Nanobody substitutions against a YtkA-like protein

The target was a YtkA-like protein from Bacillaceae, possibly a single domain of it. All structures and binding effects reported here were computed, and none was measured.

Target sequence: MFTVKIHEEGAGDLEAETFDVRYQANVVFKEKTLAYSNQTGRYEISLKEDSGEEILVTKVGLGW

Starting nanobody (VHH, 122 residues): DVQLVESGGGLVQPGGSLRLSCAASGRTSNIDVMGWFRQAPGKEREFIGAIDLEFNFLYYALSEKGRFTISRDNSKNTLYLQMNSLRPEDTAVYYCAALALNGGKYEVSMYWGQGTLVTVSS

A model of the two together, with the target as the first chain:
């Protein structure tokens, strides 16, 4: 299982979605990264496995 | 680098339709996702939707997605936004954007076009 999560600094977790297949999670991670890139907050987008391994992480948003 | 050029904007009457194009050039083989944003006067730039270029997965923002359709041509270098049933509140500068992973899973590059103006008015 793979989880894509959007976290806003100061506000907490906004979205989380779990996928059975890694490439589906990769697609959603990339699309969410684009979607939040021009929003005013400070966002951290992450992709993690059930094992706890953090596969991808990025920080986006105009607040950084 | 990647250059994005939007076209197809203009003046259209309420209820009308318009098709926007975004031509990508340069090092386009590295682009992973393309999408559309808009910015109405006095408002923040708003995400409309995106498409993954490897698997063609579409993602739309929850608002107004029933009137707008994202597609691309077979060359994978041009992104389209079909806008139907246009309303005065759709008046905005529409921006094309692209995301590339720069060979590393923790680094991303964002590219923006200059925008194309859409005016919906009688």

Numbering ran sequentially along each chain, not by an antibody scheme. The target's site comprised a helical face from Tyr23 to Asn38 and a strand from Ile55 to Lys59. Initially, the binder's CDR1 and CDR2 met the helical face around target Lys30, framework residues lay against target Leu34, Ala35 and Asn38, and CDR3 touched both helix and strand.

Trial 1. The predicted effect of Asp32Leu on binding was strongly positive. In CDR1, Asp32 had rested against target Lys30, whereas leucine only grazed it. The pose shifted: framework Phe37 and Arg45 gained packing and hydrogen bonds, respectively, with target Asn38, while some contacts with target Tyr23, Val27 and Ala35 lapsed. The benefit may have come from this repositioning, since leucine itself added little contact. The variant became the working design.

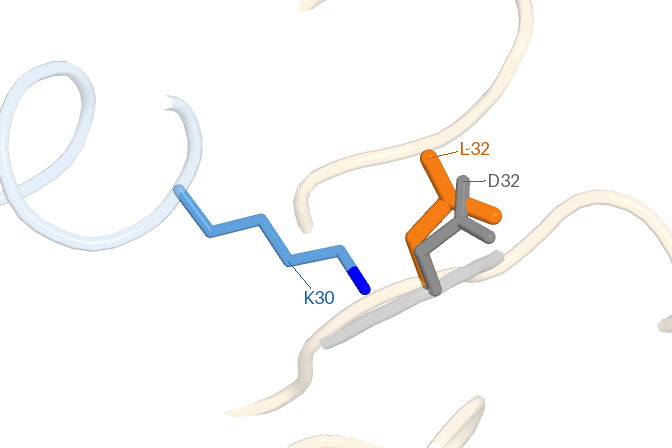
Asp32Leu beside target Lys30, with the old binder laid onto the new pose, the old side chain gray, the new one orange and the target residue blue. Dashes in these pictures mark polar contacts in a single prediction; the discussion ignores those that don't recur across predictions.

Trial 2. In silico, the affinity of Phe57Pro + Tyr59Arg + Leu99Thr + Met110Leu fell far below the working design's. CDR2 residues Phe57 and Tyr59 had covered target Val27 and Leu34, and CDR3 residues Leu99 and Met110 had covered target Lys30, Thr33 and Leu34. No reliable pose emerged. Losing nonpolar cover over the helix was a plausible cause, but no single substitution could be blamed.

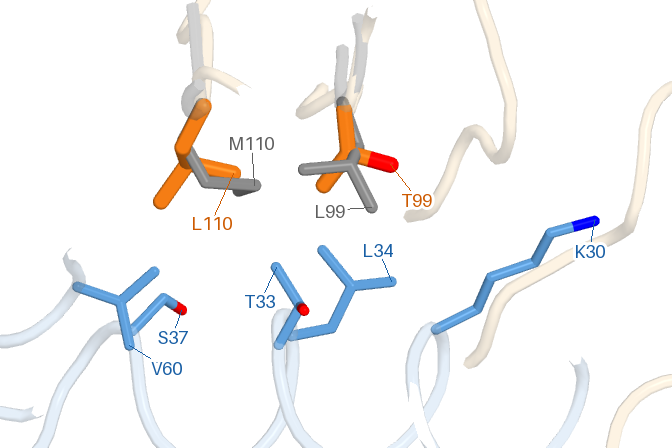
Met110Leu and Leu99Thr with target Lys30, Thr33, Leu34 and Ser37.

Trial 3. By the model's reckoning, Asp52Glu + Glu54Asp + Phe55Leu + Val108Gly was a much weaker binder than the working design. In CDR2, Asp52 and Glu54 had formed salt bridges with target Lys30, and Phe55 had touched target Tyr23, Asn26 and Val27. In CDR3, Val108 had contacted target Phe29 and hydrogen-bonded to the strand. The variant could not be placed with confidence. Exchanging the acids preserved charge but altered reach, and glycine removed a nonpolar side chain; either might have contributed.

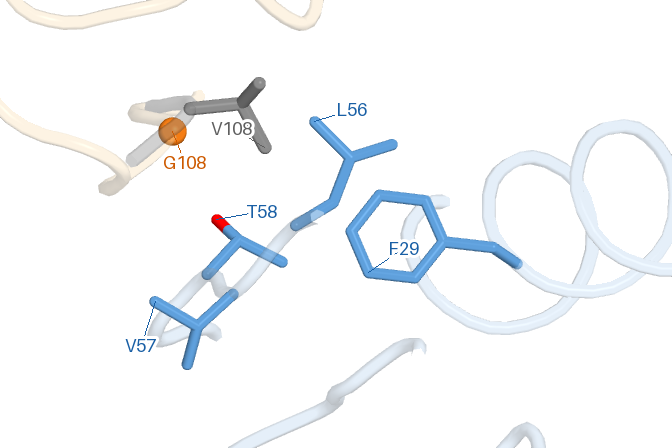
Val108Gly with target Phe29, Leu56, Val57 and Thr58.

Trial 4. Asp52Glu + Glu54Tyr seemed to hurt predicted binding severely. Both CDR2 acids had paired with target Lys30, and with one lengthened and the other replaced by an uncharged ring, no dependable pose remained. This suggested that the lysine needed precisely placed carboxylates, although the two substitutions were not separated.

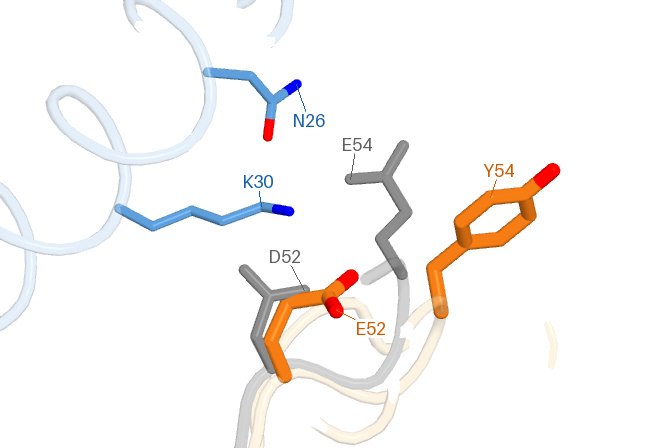
Asp52Glu + Glu54Tyr laid onto the earlier design's pose, near target Asn26 and Lys30.

Trial 5. The computed effect of Asp52Trp on binding was strongly negative. A bulky, neutral indole replaced the short acid that had bridged to target Lys30, and the complex had no well-defined arrangement. This substitution isolated position 52 as sensitive, probably through lost charge pairing, crowding or both.

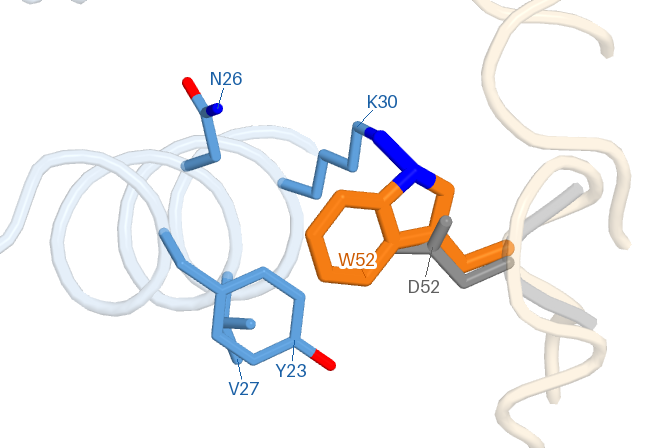
Asp52Trp with target Tyr23, Asn26, Val27 and Lys30.

Trial 6. In silico, the affinity of Asn56Asp + Phe57Tyr + Lys105Arg + Val108Leu was on par with the working design's. Binder positions 56 and 105 had no stable target contact before or after, and Tyr57 touched target Val27 as phenylalanine had. Leu108 kept its backbone bonds and contact with target Phe29, while its other packing partner changed from target Thr58 to Leu56. Binder Phe55, Leu99 and Met110 lost some helix contact, possibly offsetting any gain. The working design was unchanged.

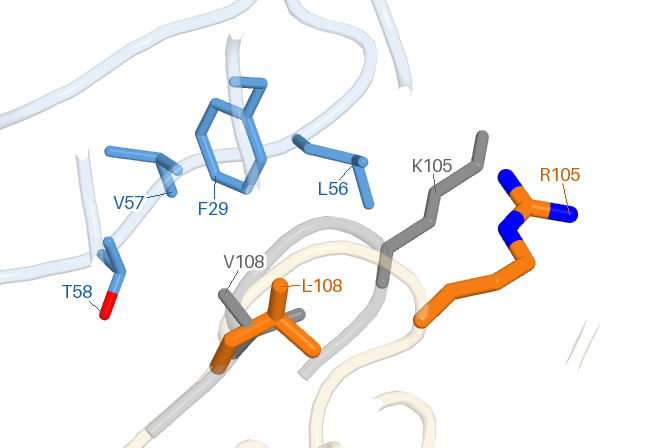
Val108Leu and Lys105Arg with target Phe29, Leu56, Val57 and Thr58.

Trial 7. By the model's reckoning, Phe55Leu was a weaker binder than the working design. The CDR2 ring had lain against target Tyr23, Asn26 and Val27, but leucine merely brushed Val27. Binder Glu107 also lost contact with target Val57. In this background, the smaller side chain apparently covered the helical patch less well.

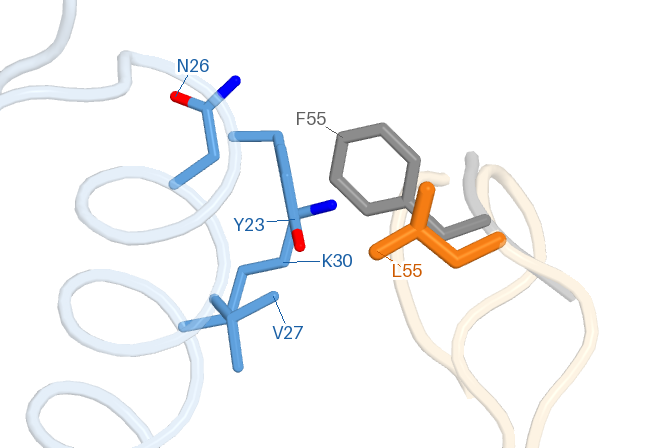
Phe55Leu with target Tyr23, Asn26, Val27 and Lys30.

Trial 8. Phe55Ile + Phe57Leu seemed to hurt modelled binding. Ile55 retained only a glancing contact with target Val27, and Leu57 no longer met that residue consistently. Binder Glu107 again parted from target Val57. Both replacements were hydrophobic, so shape and reach probably mattered beyond nonpolar character.

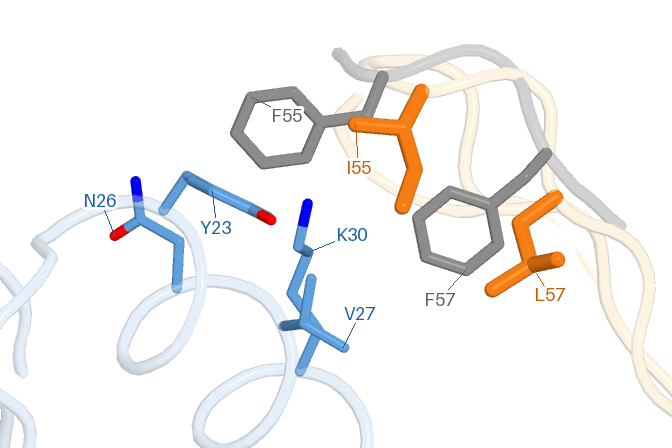
Phe55Ile + Phe57Leu with target Tyr23, Asn26, Val27 and Lys30.

Trial 9. The predicted effect of Asn56Asp + Phe57Tyr + Tyr106Ala + Glu107Arg on binding was positive. In CDR3, Ala106 preserved the backbone hydrogen bond to target Val57 and sat against target Ile55 and Leu56, where tyrosine had met Glu54 and Ile55. Arg107 and Tyr57 made lighter contacts than their predecessors, Asp56 still made no steady one, and binder Phe55 and Met110 lost some packing. The contacts did not clearly explain the gain. All four substitutions entered the working design.

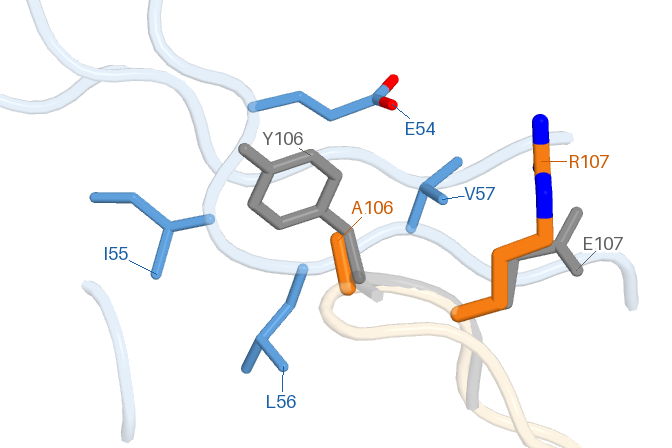
Tyr106Ala and Glu107Arg with target Glu54, Ile55, Leu56 and Val57.

Trial 10. Phe55Leu was tried on the updated working design, and its in silico affinity declined. Phenylalanine had contacted target Tyr23 and Asn26, while leucine only skimmed target Val27. As in trial 7, reduced coverage of this end of the helix was the likely cost.

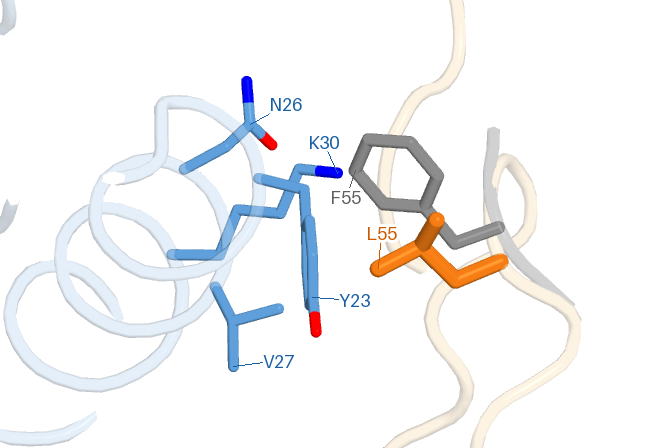
Phe55Leu near target Tyr23, Asn26, Val27 and Lys30.

Trial 11. The model rated Ala50Tyr + Tyr59Trp + Leu99Asp + Ala106Glu a far weaker binder than the working design. In CDR2, Ala50 had just reached target Leu34, and Tyr59 had lain on target Val27 and Glu31. In CDR3, Leu99 had met target Lys30, Thr33 and Leu34, and Ala106 had met target Ile55 and Leu56. No credible pose resulted. Added bulk at the helix and charges beside nonpolar residues were both possible causes.

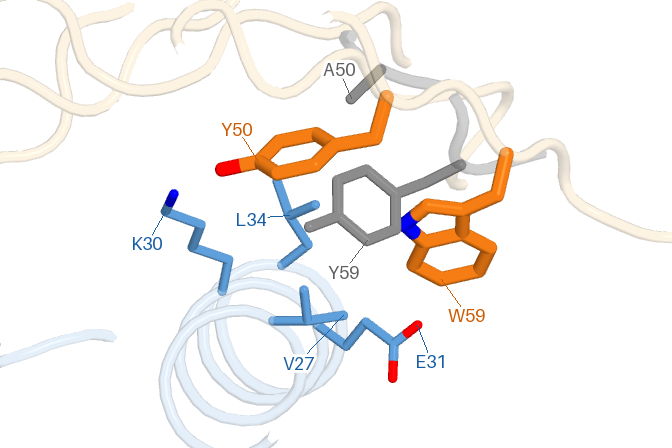
Tyr59Trp and Ala50Tyr laid onto the earlier design's pose, with target Val27, Lys30, Glu31 and Leu34.

Trial 12. Ala50Met seemed to hurt computed binding badly. Where alanine had scarcely reached target Leu34, methionine pressed against target Lys30, Glu31 and Leu34. Binder Val33, Phe47 and Tyr57 also gained contacts, although Met110 left target Ser37. More contact therefore did not mean better predicted binding. The long side chain may have crowded the interface, but the contacts alone did not establish that.

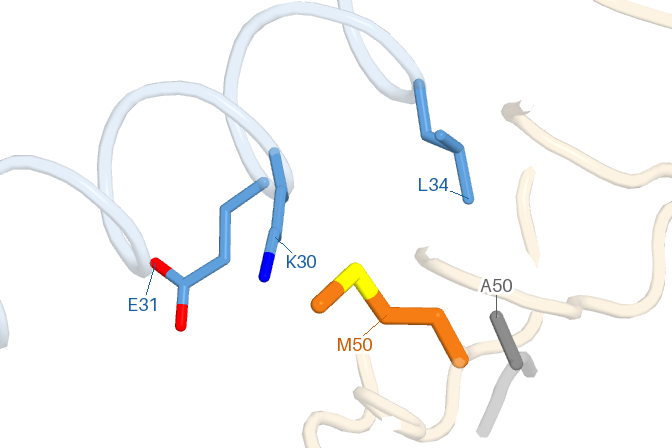
Ala50Met with target Lys30, Glu31 and Leu34.

Trial 13. The modelled effect of Phe55Glu + Ala106Tyr + Arg107Glu + Val108Phe on binding was strongly negative. Glu55 still touched target Tyr23, Tyr106 met target Leu56 and Phe108 met target Phe29, while Glu107 had no steady partner. However, the CDR3 backbone bonds to target Val57 and Thr58 disappeared, as did a hydrogen bond from binder Arg45 to target Asn38. Lost strand pairing was a plausible explanation. Tyr106 and Glu107 had coexisted with that pairing earlier, casting suspicion on Phe108, Glu55 or the combination.

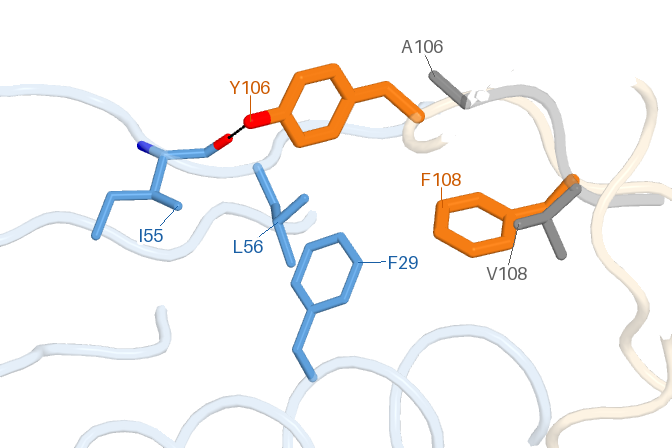
Ala106Tyr and Val108Phe with target Phe29, Ile55 and Leu56, the old binder laid onto the new pose.

Trial 14. In silico, the affinity of Leu99Asp + Leu101Phe + Val108His + Met110Thr dropped sharply relative to the working design. These CDR3 positions spanned the site: Leu99 and Met110 had touched the helix, Leu101 had grazed target Leu56, and Val108 had bonded to the strand. The variant's placement was too uncertain to interpret. Making three nonpolar positions polar or charged may have disrupted the loop's fit.

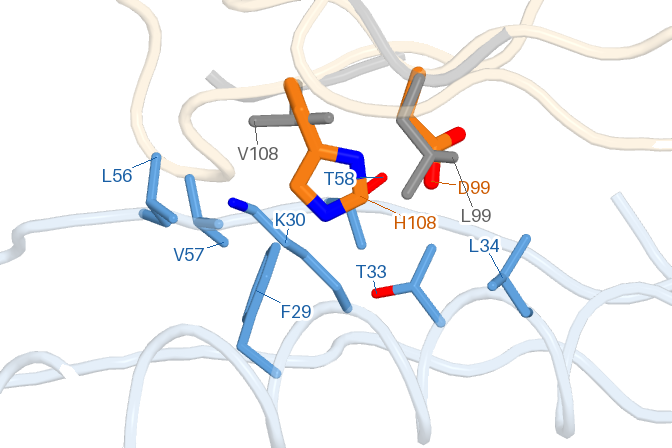
Val108His and Leu99Asp laid onto the earlier design's pose, with target Phe29, Lys30, Thr33, Leu34 and Leu56 to Thr58.

Trial 15. By the model's reckoning, Asp52Tyr + Val108Lys bound much more weakly than the working design. Tyrosine removed an acid that had paired with target Lys30, and lysine put a charge on a position bonded to the largely nonpolar strand. No convincing pose was found. The result agreed with earlier trials at position 52, though Lys108 could also have contributed.

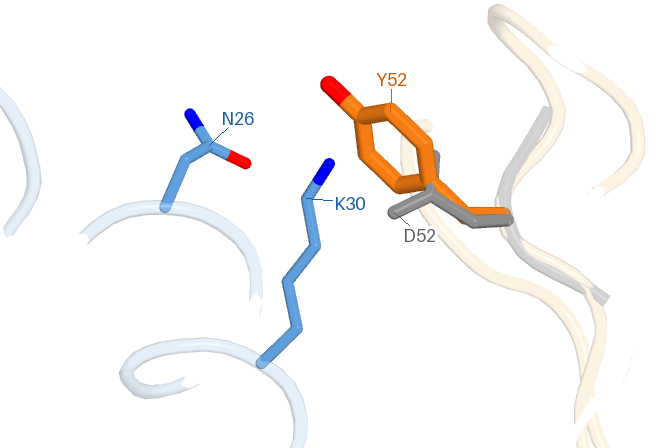
Asp52Tyr laid onto the earlier design's pose, beside target Asn26 and Lys30.

Trial 16. Phe55Leu + Val108Leu seemed to help predicted binding. Leu108 kept valine's backbone bonds to target Val57 and Thr58 and added packing against target Phe29 and Leu56. Leu55 now held phenylalanine's partners, target Tyr23 and Asn26, along with Val27, and binder Glu54 gained a hydrogen bond to target Asn26. Because Phe55Leu alone had been unfavorable in trial 10, Val108Leu made the difference, perhaps by filling the space between helix and strand. Its presence in the neutral trial 6 suggested that the benefit depended on context. Both substitutions joined the working design.

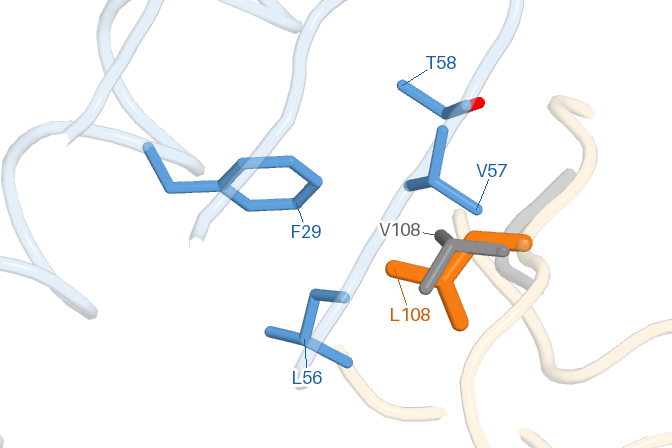
Val108Leu with target Phe29, Leu56, Val57 and Thr58.

Trial 17. The predicted effect of Ala106Met on binding was strongly negative. Alanine had bonded through its backbone to target Val57, and methionine left no trustworthy pose. Size alone was an insufficient explanation, because tyrosine had supported the same bond in an earlier background. The remodelled loop may have become less tolerant, but the contacts did not show why.

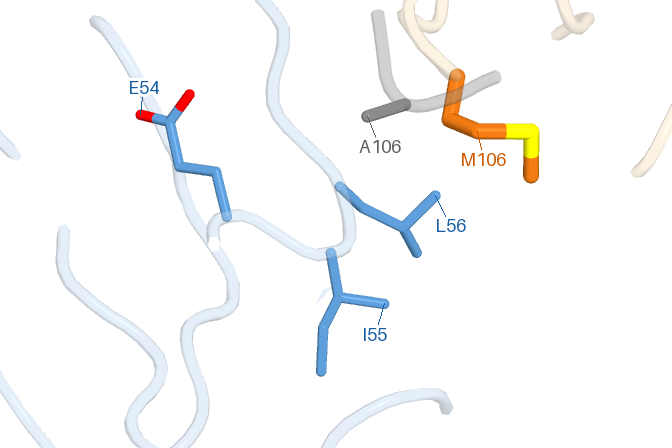
Ala106Met with target Glu54, Ile55 and Leu56.

The best design overall came from trial 16 and was predicted to bind far better than the starting nanobody, with a confidently modelled interface. It carried Asp32Leu + Phe55Leu + Asn56Asp + Phe57Tyr + Tyr106Ala + Glu107Arg + Val108Leu.

Final sequence: DVQLVESGGGLVQPGGSLRLSCAASGRTSNILVMGWFRQAPGKEREFIGAIDLELDYLYYALSEKGRFTISRDNSKNTLYLQMNSLRPEDTAVYYCAALALNGGKARLSMYWGQGTLVTVSS

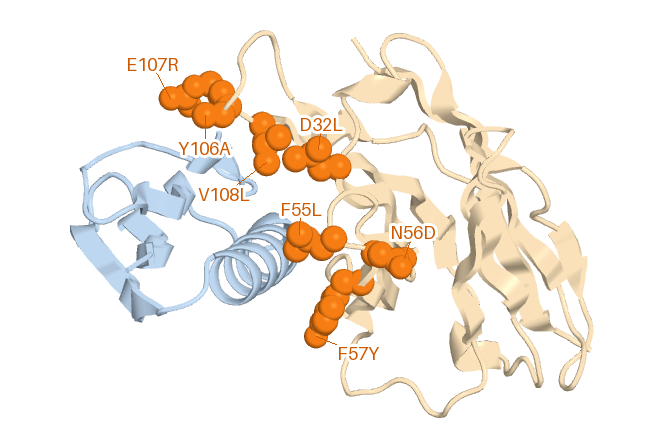
The whole final complex, with the target pale blue, the binder pale orange and side chains that differ from the start as orange spheres.

For this target, the predictions favored a binder that held both helix and strand. On the helix, they favored Asp52 and Glu54 as acidic partners for target Lys30, flanked by nonpolar or aromatic side chains at binder positions 55, 57, 59 and 99. Leucine was preferred to aspartate at 32, in a pose that set framework Phe37, Arg45 and Phe47 against the target's Leu34 and Asn38 patch. On the strand, they favored backbone hydrogen bonds from binder positions 106 and 108, with alanine at 106 and a leucine at 108 that reached target Phe29 and Leu56. Leucine at 55 was favorable only alongside Leu108.

The predictions argued against replacing binder Asp52, placing methionine at 50 or 106, or shrinking Phe55 on its own. Less directly, since the evidence came from combined substitutions, they also disfavored polar or charged residues at 99 and glycine, histidine, lysine or phenylalanine at 108.